# Nanobody mutations at the interface with a GIY-YIG nuclease

The target is a GIY-YIG nuclease family protein from Phocaeicola, or possibly one domain of it.

Target sequence: MLKEEHWSRLIKYLDKDNNDISPEINSIPDNKGGVYIFFIVGPTLPFIERYIAYIGRAQSTPYQNIRKRVKEYLRESNKVNGRHKIVELFKHWKDYLYLMYFECEDNERIVQLEGYLIHSILPPFNDDIPYKIEIKTPQKAF

Starting nanobody, numbered sequentially like the target: EVQLVESGGGVVQPGGSLRLSCVASRISSSIYVDAWYRQTPGNQRDWLATIHRNGRKAYADSVKGRFTVSRDNAKNTVYLQMNSLRPEDTALYYCRDNTDLYWGQGTLVTVSS

Structure prediction before any mutation:
């Protein structure tokens, strides 16, 4: 029988007016953890049709799941103390964000997959390595 | 190459029902129809329903309780059962595959007296 180990379709993050979370986000399970990728799609990015902007995870717990976790990014982007790169991602690109996810119930595998993908791809809006050096650059350019 | 064909649209009075079909051909084991959308003139396509490979279903709030998506794997067909239709359901209805590469031509549903 077919296993549930494949990436979802691409889902627009914001609704058609770019004001609120897209209704299609409710197709994401609300009882599963996993890994997700935010893509920038839409305006012409040089050389790239789908640009991998950010990779995250949601643990499979009674209080966390993929649907809940991905919805939190819009609220975080509006907070004064939101994570810097998330705020920057939304400031410049929120109208062009799309999402794919990979559901998984094994929390150890979720952590391993996210770590592998982040370190293999180095998405520009993840905080993994550059911000551990504790020196802020004056510019945040591509 | 994958082809998607929607059918079952037509004219129906408010409160009526229609069943739409989406038949996929030339598909592989990794490509399957999984979603329905609709579009009114001058607007982007709106998501209506998803049926996951494992059979789990999800619906937009505007159609929840009135529309039901289902799949017949033997026939490579996905259905959208639409009940309690309203004038605002008038639109061109499309199915989509999981890779997001293919659209069908759409099937027109008109709800009017």
């Amino acid at each position: 029988m077919l296993k549930e180990e494949h990436w979802s379709r691409l889902i627009k993050y914001l609704d058609k007016d770019n004001n609120d979370i897209s209704p299609e986000i409710n197709s994401i399970p609300d009882n599963k953890g996993g890994v997700y990728i935010f893509f920038i799609v839409g305006p012409t990015l040089p050389f790239i049709e789908r640009y991998i902007a950010y990779i995250g995870r949601a643990q499979s717990t009674p209080y966390q799941n993929i649907r809940k976790r991905v919805k939190e990014y819009l609220r975080e982007s509006n907070k004064v103390n939101g994570r810097h790169k998330i705020v920057e991602l939304f400031k410049h690109w929120k109208d062009y964000l799309y999402l794919m996810y990979f559901e998984c119930e094994d929390n150890e595998r979720i952590v391993q997959l996210e770590g592998y993908l982040i370190h293999s791809i180095l998405p520009p809006f993840n905080d993994d390595i550059p911000y551990k050096i504790e020196i802020k650059t004056p510019q945040k350019a591509f | 190459e994958v082809q998607l064909v929607e059918s079952g649209g037509g004219v129906v009075q408010p409160g009526g029902s229609l069943r739409l079909s989406c038949v996929a051909s030339r598909i592989s084991s990794s490509i399957y129809v999984d979603a329905w959308y609709r579009q009114t003139p001058g607007n982007q396509r709106d998501w209506l329903a998803t049926i996951h490979r494992n059979g789990r279903k999800a619906y937009a709030d505007s159609v929840k309780g009135r529309f039901t998506v289902s799949r017949d794997n033997a026939k490579n067909t996905v259905y959208l059962q639409m009940n309690s239709l309203r004038p605002e359901d008038t639109a061109l209805y499309y199915c989509r595959d999981n890779t997001d590469l293919y659209w069908g031509q759409g099937t027109l549903v008109t709800v009017s007296s």

All structures and effects described here are computed by prediction, not measured.

## A35G+A58L

In the starting nanobody, A35 of CDR1 grazes target R9, while A58 of CDR2 rests against helical target S27. The modelled interface deteriorates, and the starting design remains the working design. The mutant has no reliable pose. Leucine may crowd the helix, or glycine may loosen the nanobody's fold.

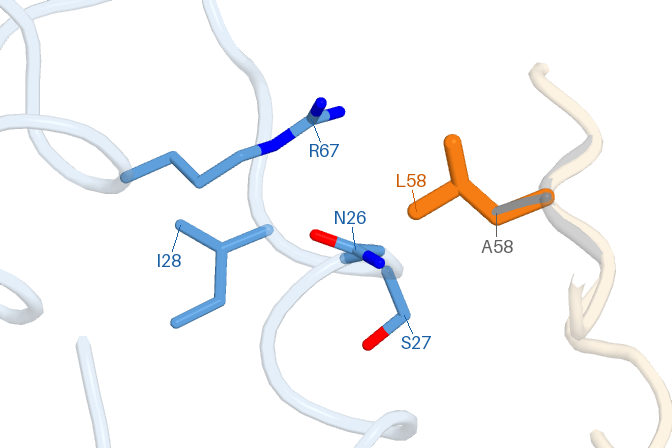
A58L on the earlier pose near target N26, S27, I28 and R67, with the old side chain gray, the new orange and the target blue. Dashes in these pictures mark polar contacts in a single prediction; the text goes by what most predictions agree on, which may be fewer bonds.

## N54S+A58S

Two CDR2 residues become serine: N54, at the edge of target E4, and A58, against target S27. The mutant comes out behind in the prediction and is dropped. It cannot be placed with confidence, and the contacts do not explain why such modest changes matter.

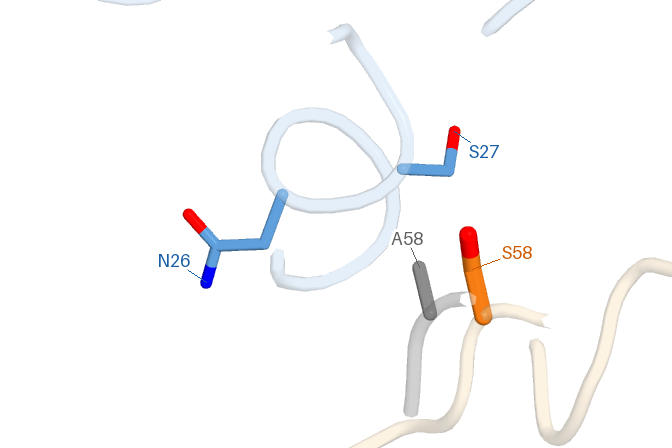
A58S beside target N26 and S27.

## Y32A+H52L

Y32 in CDR1 hydrogen-bonds to target H6, and H52 in CDR2 to the backbone of target S27. Predicted affinity is essentially unchanged, so the working design stays. A32 has no persistent contact, L52 only brushes target S27, P29, Y101 and E103, and nanobody R53 leaves target L2. Neither hydrogen bond appears essential.

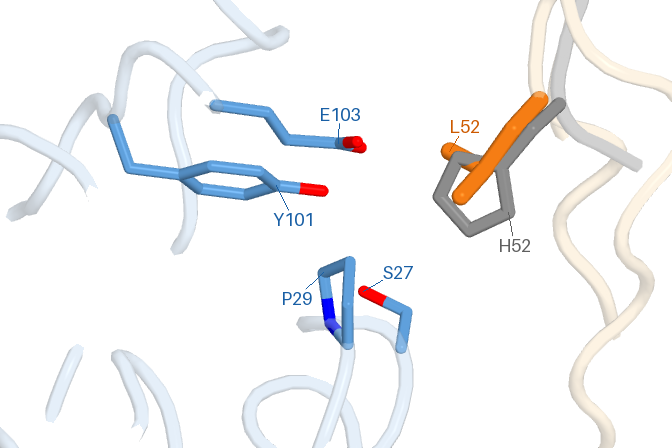
H52L among target S27, P29, Y101 and E103.

## R96A+D100T

Both CDR3 residues meet the target's loop residue R9, R96 by packing and D100 through a salt bridge. The pair is computed to be favorable and enters the working design. A96 and T100 hardly reach R9, but nanobody D34 and A35 now pack against it, and framework Q44 meets target K16. Removing a positive neighbor may let R9 settle against CDR1, outweighing the lost salt bridge.

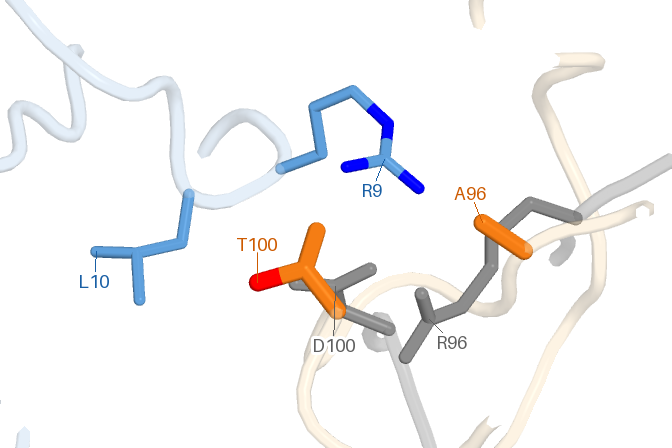
R96A+D100T near target R9 and L10.

## A35D+L101D

Aspartate replaces nanobody A35, which lies against target R9, and CDR3 L101, which packs against target E49 and R50. Predicted affinity is much lower, and the mutant is discarded. No credible pose emerges. Despite the nearby arginines, burying carboxylates in place of nonpolar groups is probably costly, and D101 might also repel target E49.

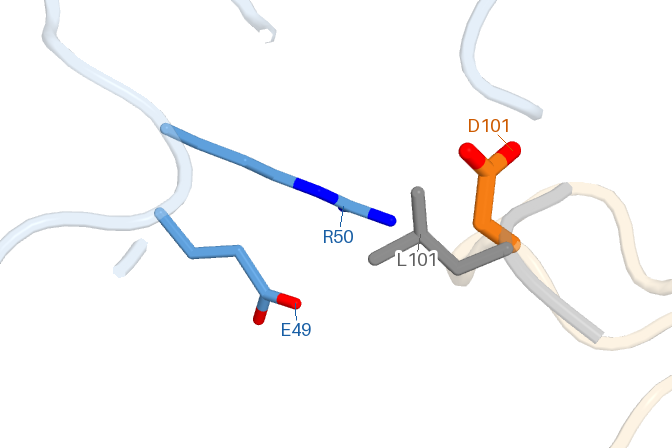
L101D laid onto the earlier pose beside target E49 and R50.

## I31W+R56K

I31 in CDR1 has no lasting target contact. R56 in CDR2 bonds to the target's S27 backbone, lies against P29 and forms a salt bridge with E103. The modelled interface deteriorates, and neither mutation is kept. W31 also stays clear, K56 merely skims target N31, and nanobody A35 loses its packing on target R9. Lysine retains the charge but probably cannot replace the branched, flat guanidinium group.

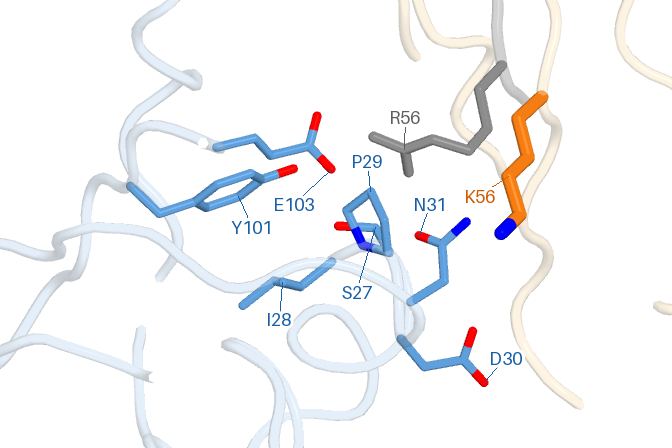
R56K near target S27, P29, N31, Y101 and E103.

## S30N+T100N

S30 in CDR1 makes no regular contact, and T100 in CDR3 only grazes target R9. This mutant comes out ahead in the prediction and becomes the working design. N30 remains off the interface, whereas N100 hydrogen-bonds to target R9 and the backbone of target L10. Nanobody N98 also gains a backbone-to-backbone bond with L10. The amide at 100 plausibly helps fasten CDR3 to this loop, although it is not tested alone.

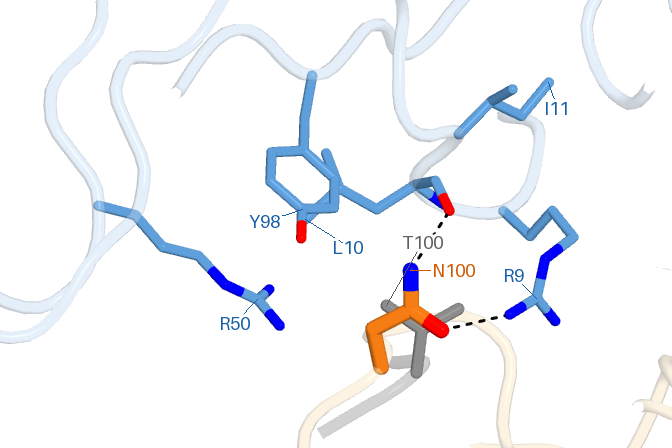
T100N near target R9, L10, I11, R50 and Y98.

## D34T+T50P

D34 in CDR1 both packs against target R9 and pairs with its charge. T50 in CDR2 lightly touches target R9, E24 and S27. The combination is computed to be strongly unfavorable and is set aside. The pose becomes uncertain. Threonine cannot preserve the salt bridge, and proline may distort the nanobody's backbone, so either could be responsible.

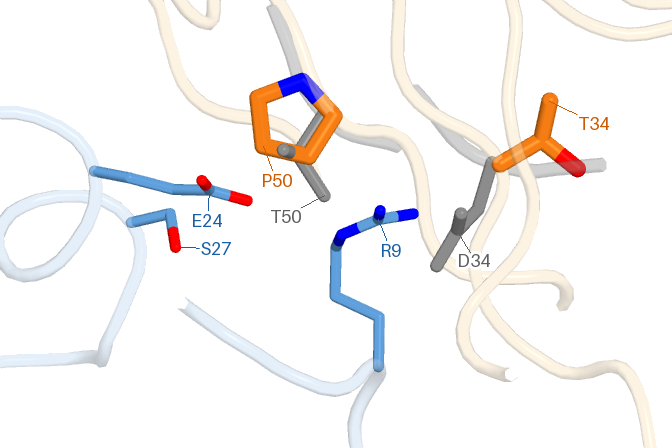
D34T+T50P on the earlier pose, with target R9, E24 and S27.

## K57L+A58S

Of these CDR2 neighbors, K57 has no stable contact and A58 packs against target S27. Predicted affinity is higher, and both mutations are carried forward. L57 stays off the target, while S58 keeps the packing. Nanobody H52 now packs against S27 too, and R56 bonds to its backbone while giving up target Y101 and E103. Nanobody A35 no longer packs on target R9.

CDR2 may sit better on the helix. Since A58S also appears in the unfavorable N54S+A58S mutant, its effect seems to depend on context or to be outweighed by the accompanying mutation.

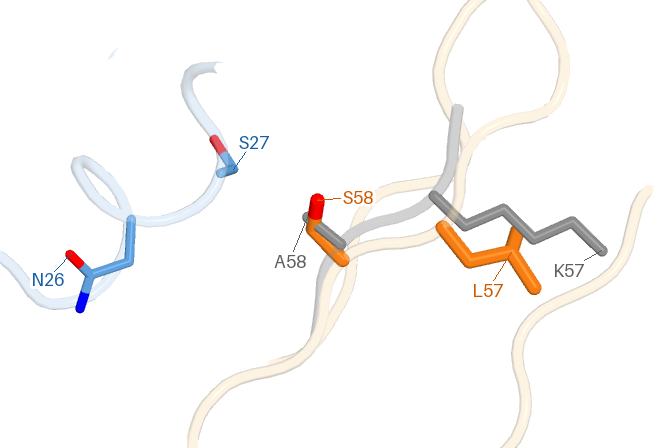
K57L+A58S near target N26 and S27.

## R56S+S58D

Nanobody R56 holds the target's S27 backbone and P29, and nanobody S58 sits against S27. The mutant falls far behind in the prediction and is not retained. Its placement is unreliable. Serine at 56 is probably too short to reach its partners, while aspartate at 58 would press a charge against the helix.

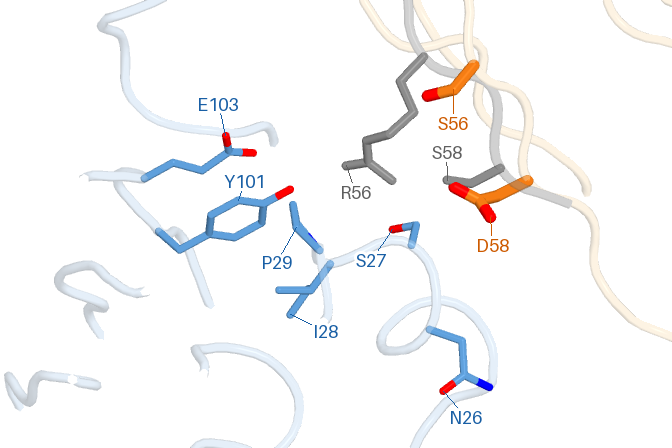
R56S+S58D near target N26, S27, P29, Y101 and E103.

## Y32A+R53E

Nanobody Y32 now just brushes target W7, while R53 in CDR2 packs against target H6 and hydrogen-bonds to it. The pair is computed to be unfavorable, leaving the working design unchanged. A32 makes no steady contact, and E53 retains the packing without the bond. Because Y32A was tolerated alongside H52L, the charge reversal is the likelier cause, perhaps aggravated by nearby target E4.

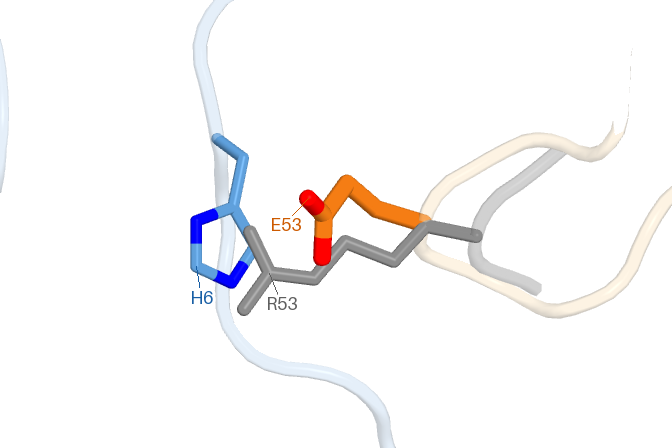
R53E beside target H6.

## S58A+N100G

Nanobody S58, against target S27, reverts to alanine, and N100, bonded to the target's L10 backbone, loses its side chain. The modelled interface deteriorates, so both mutations are dropped. The pose shifts, leaving A58 in faint contact with target N26 and S27, and G100 with R9. Nanobody D34, H52 and H53's predecessor R53 all lose packing. Weakening two separate footholds may let the whole nanobody slip.

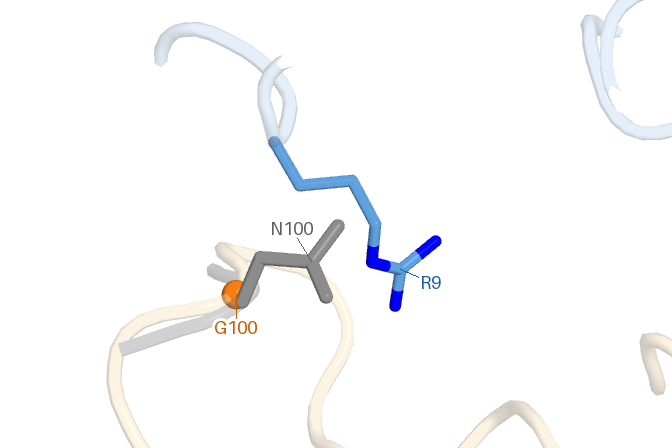
N100G near target R9, with the old nanobody laid onto the new pose.

## D34Q+T50Y

These mutations replace nanobody D34, the salt-bridge partner of target R9, and T50, which skims target R9 and E24. Predicted affinity is far lower, and the working design stands. No dependable pose is found. Glutamine can hydrogen-bond but lacks the negative charge, and tyrosine may be too bulky for position 50.

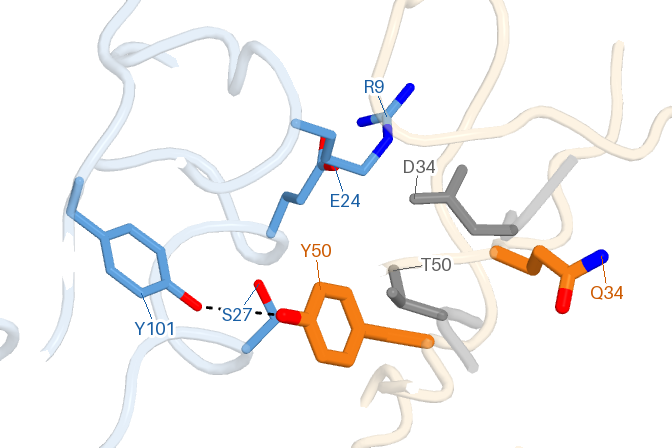
D34Q+T50Y near target R9, E24, S27 and Y101.

## D34M+L101F

Nanobody D34, paired with target R9, becomes methionine, while L101, packed against target R50, becomes phenylalanine. The modelled interface deteriorates sharply, and the mutant is abandoned. It lacks a trustworthy pose, like both earlier mutants at 34. That recurrence suggests a need for the carboxylate, although each carries a second mutation, here a ring that may fit poorly.

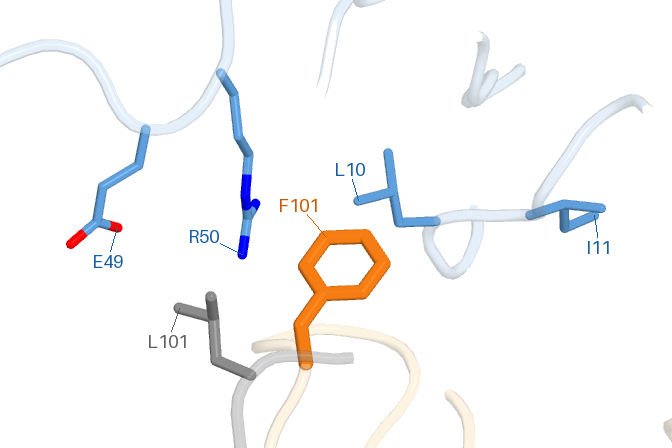
L101F on the earlier pose, with target L10, I11, E49 and R50.

## Y32F+S58V

Nanobody Y32 has only a glancing contact with target W7, and S58 packs against target S27. The mutant comes out far behind in the prediction and is not adopted. F32 has no consistent contact. V58 still meets S27, but nanobody H52 loses its packing there and R56 approaches the like charge of target R67. Valine's branch may displace CDR2 from the helix.

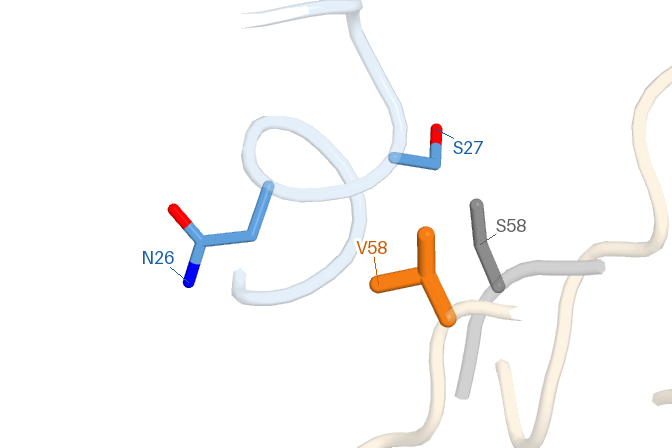
S58V beside target N26 and S27.

## R53H+N100R

Nanobody R53 bonds to and packs against target H6, while N100 bonds to the target's L10 backbone. The modelled interface improves, and this mutant becomes the working design. H53 keeps the H6 packing and hydrogen-bonds to target E4. R100 packs against target L10 and Y98 and forms a salt bridge with E24, and nanobody R56 regains its bond to target Y101. These gains apparently outweigh placing R100 near the positive target R9, though the two mutations cannot be credited separately.

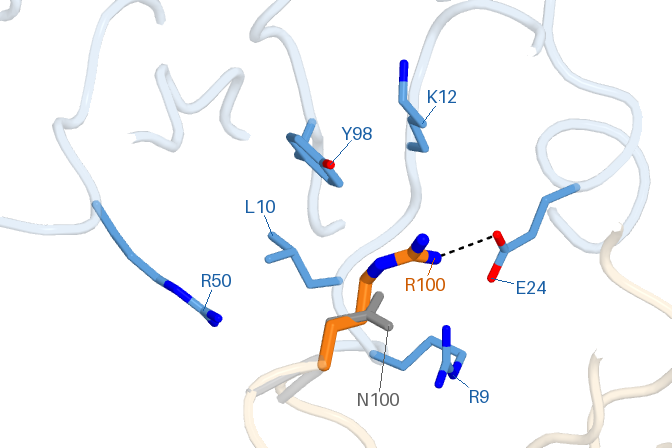
N100R among target R9, L10, K12, E24, R50 and Y98.

## The resulting design and the target's preferences

The best design carries S30N+R53H+K57L+A58S+R96A+D100R. It comes out far ahead of the start in the prediction, with a confidently modelled interface.

Final sequence: EVQLVESGGGVVQPGGSLRLSCVASRISSNIYVDAWYRQTPGNQRDWLATIHHNGRLSYADSVKGRFTVSRDNAKNTVYLQMNSLRPEDTALYYCADNTRLYWGQGTLVTVSS

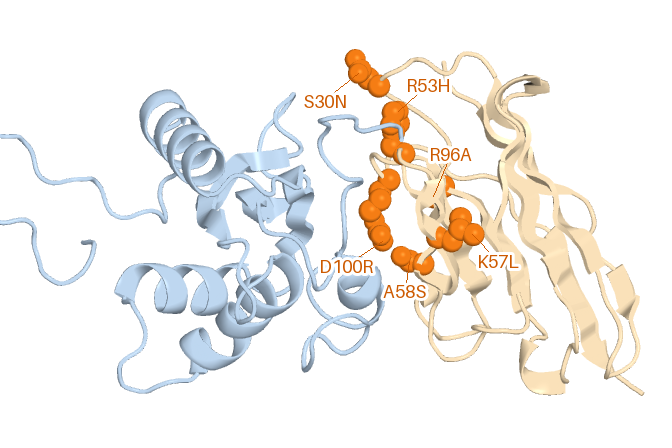
The final complex, with the target pale blue, the nanobody pale orange and the mutated side chains as orange spheres.

The predictions favor an interface centered on target R9 and the helix bearing P23, E24 and S27. R9 takes an aspartate at nanobody position 34 and hydrogen bonds from Y37 and the D97 backbone, with alanine at 96. Framework Y37 and W47 cover the helix and Q44 meets target K16, although these positions are never varied.

In CDR2, the favored residues are a small serine or alanine at 58 against target S27, arginine at 56 reaching the S27 backbone, P29 and Y101, and a hydrogen-bond donor such as histidine at 53 beside target E4 and H6. In CDR3, position 100 suits a polar side chain that reaches target L10, with the arginine of the best design also reaching Y98 and E24. Leucine at 101 packs against target R50.

With the caveat that all mutations come in pairs, the predictions argue against removing the charge at 34, replacing R56 or L101, putting proline or a large ring at 50, enlarging 58 beyond serine, and introducing acids at 35, 53, 58 or 101.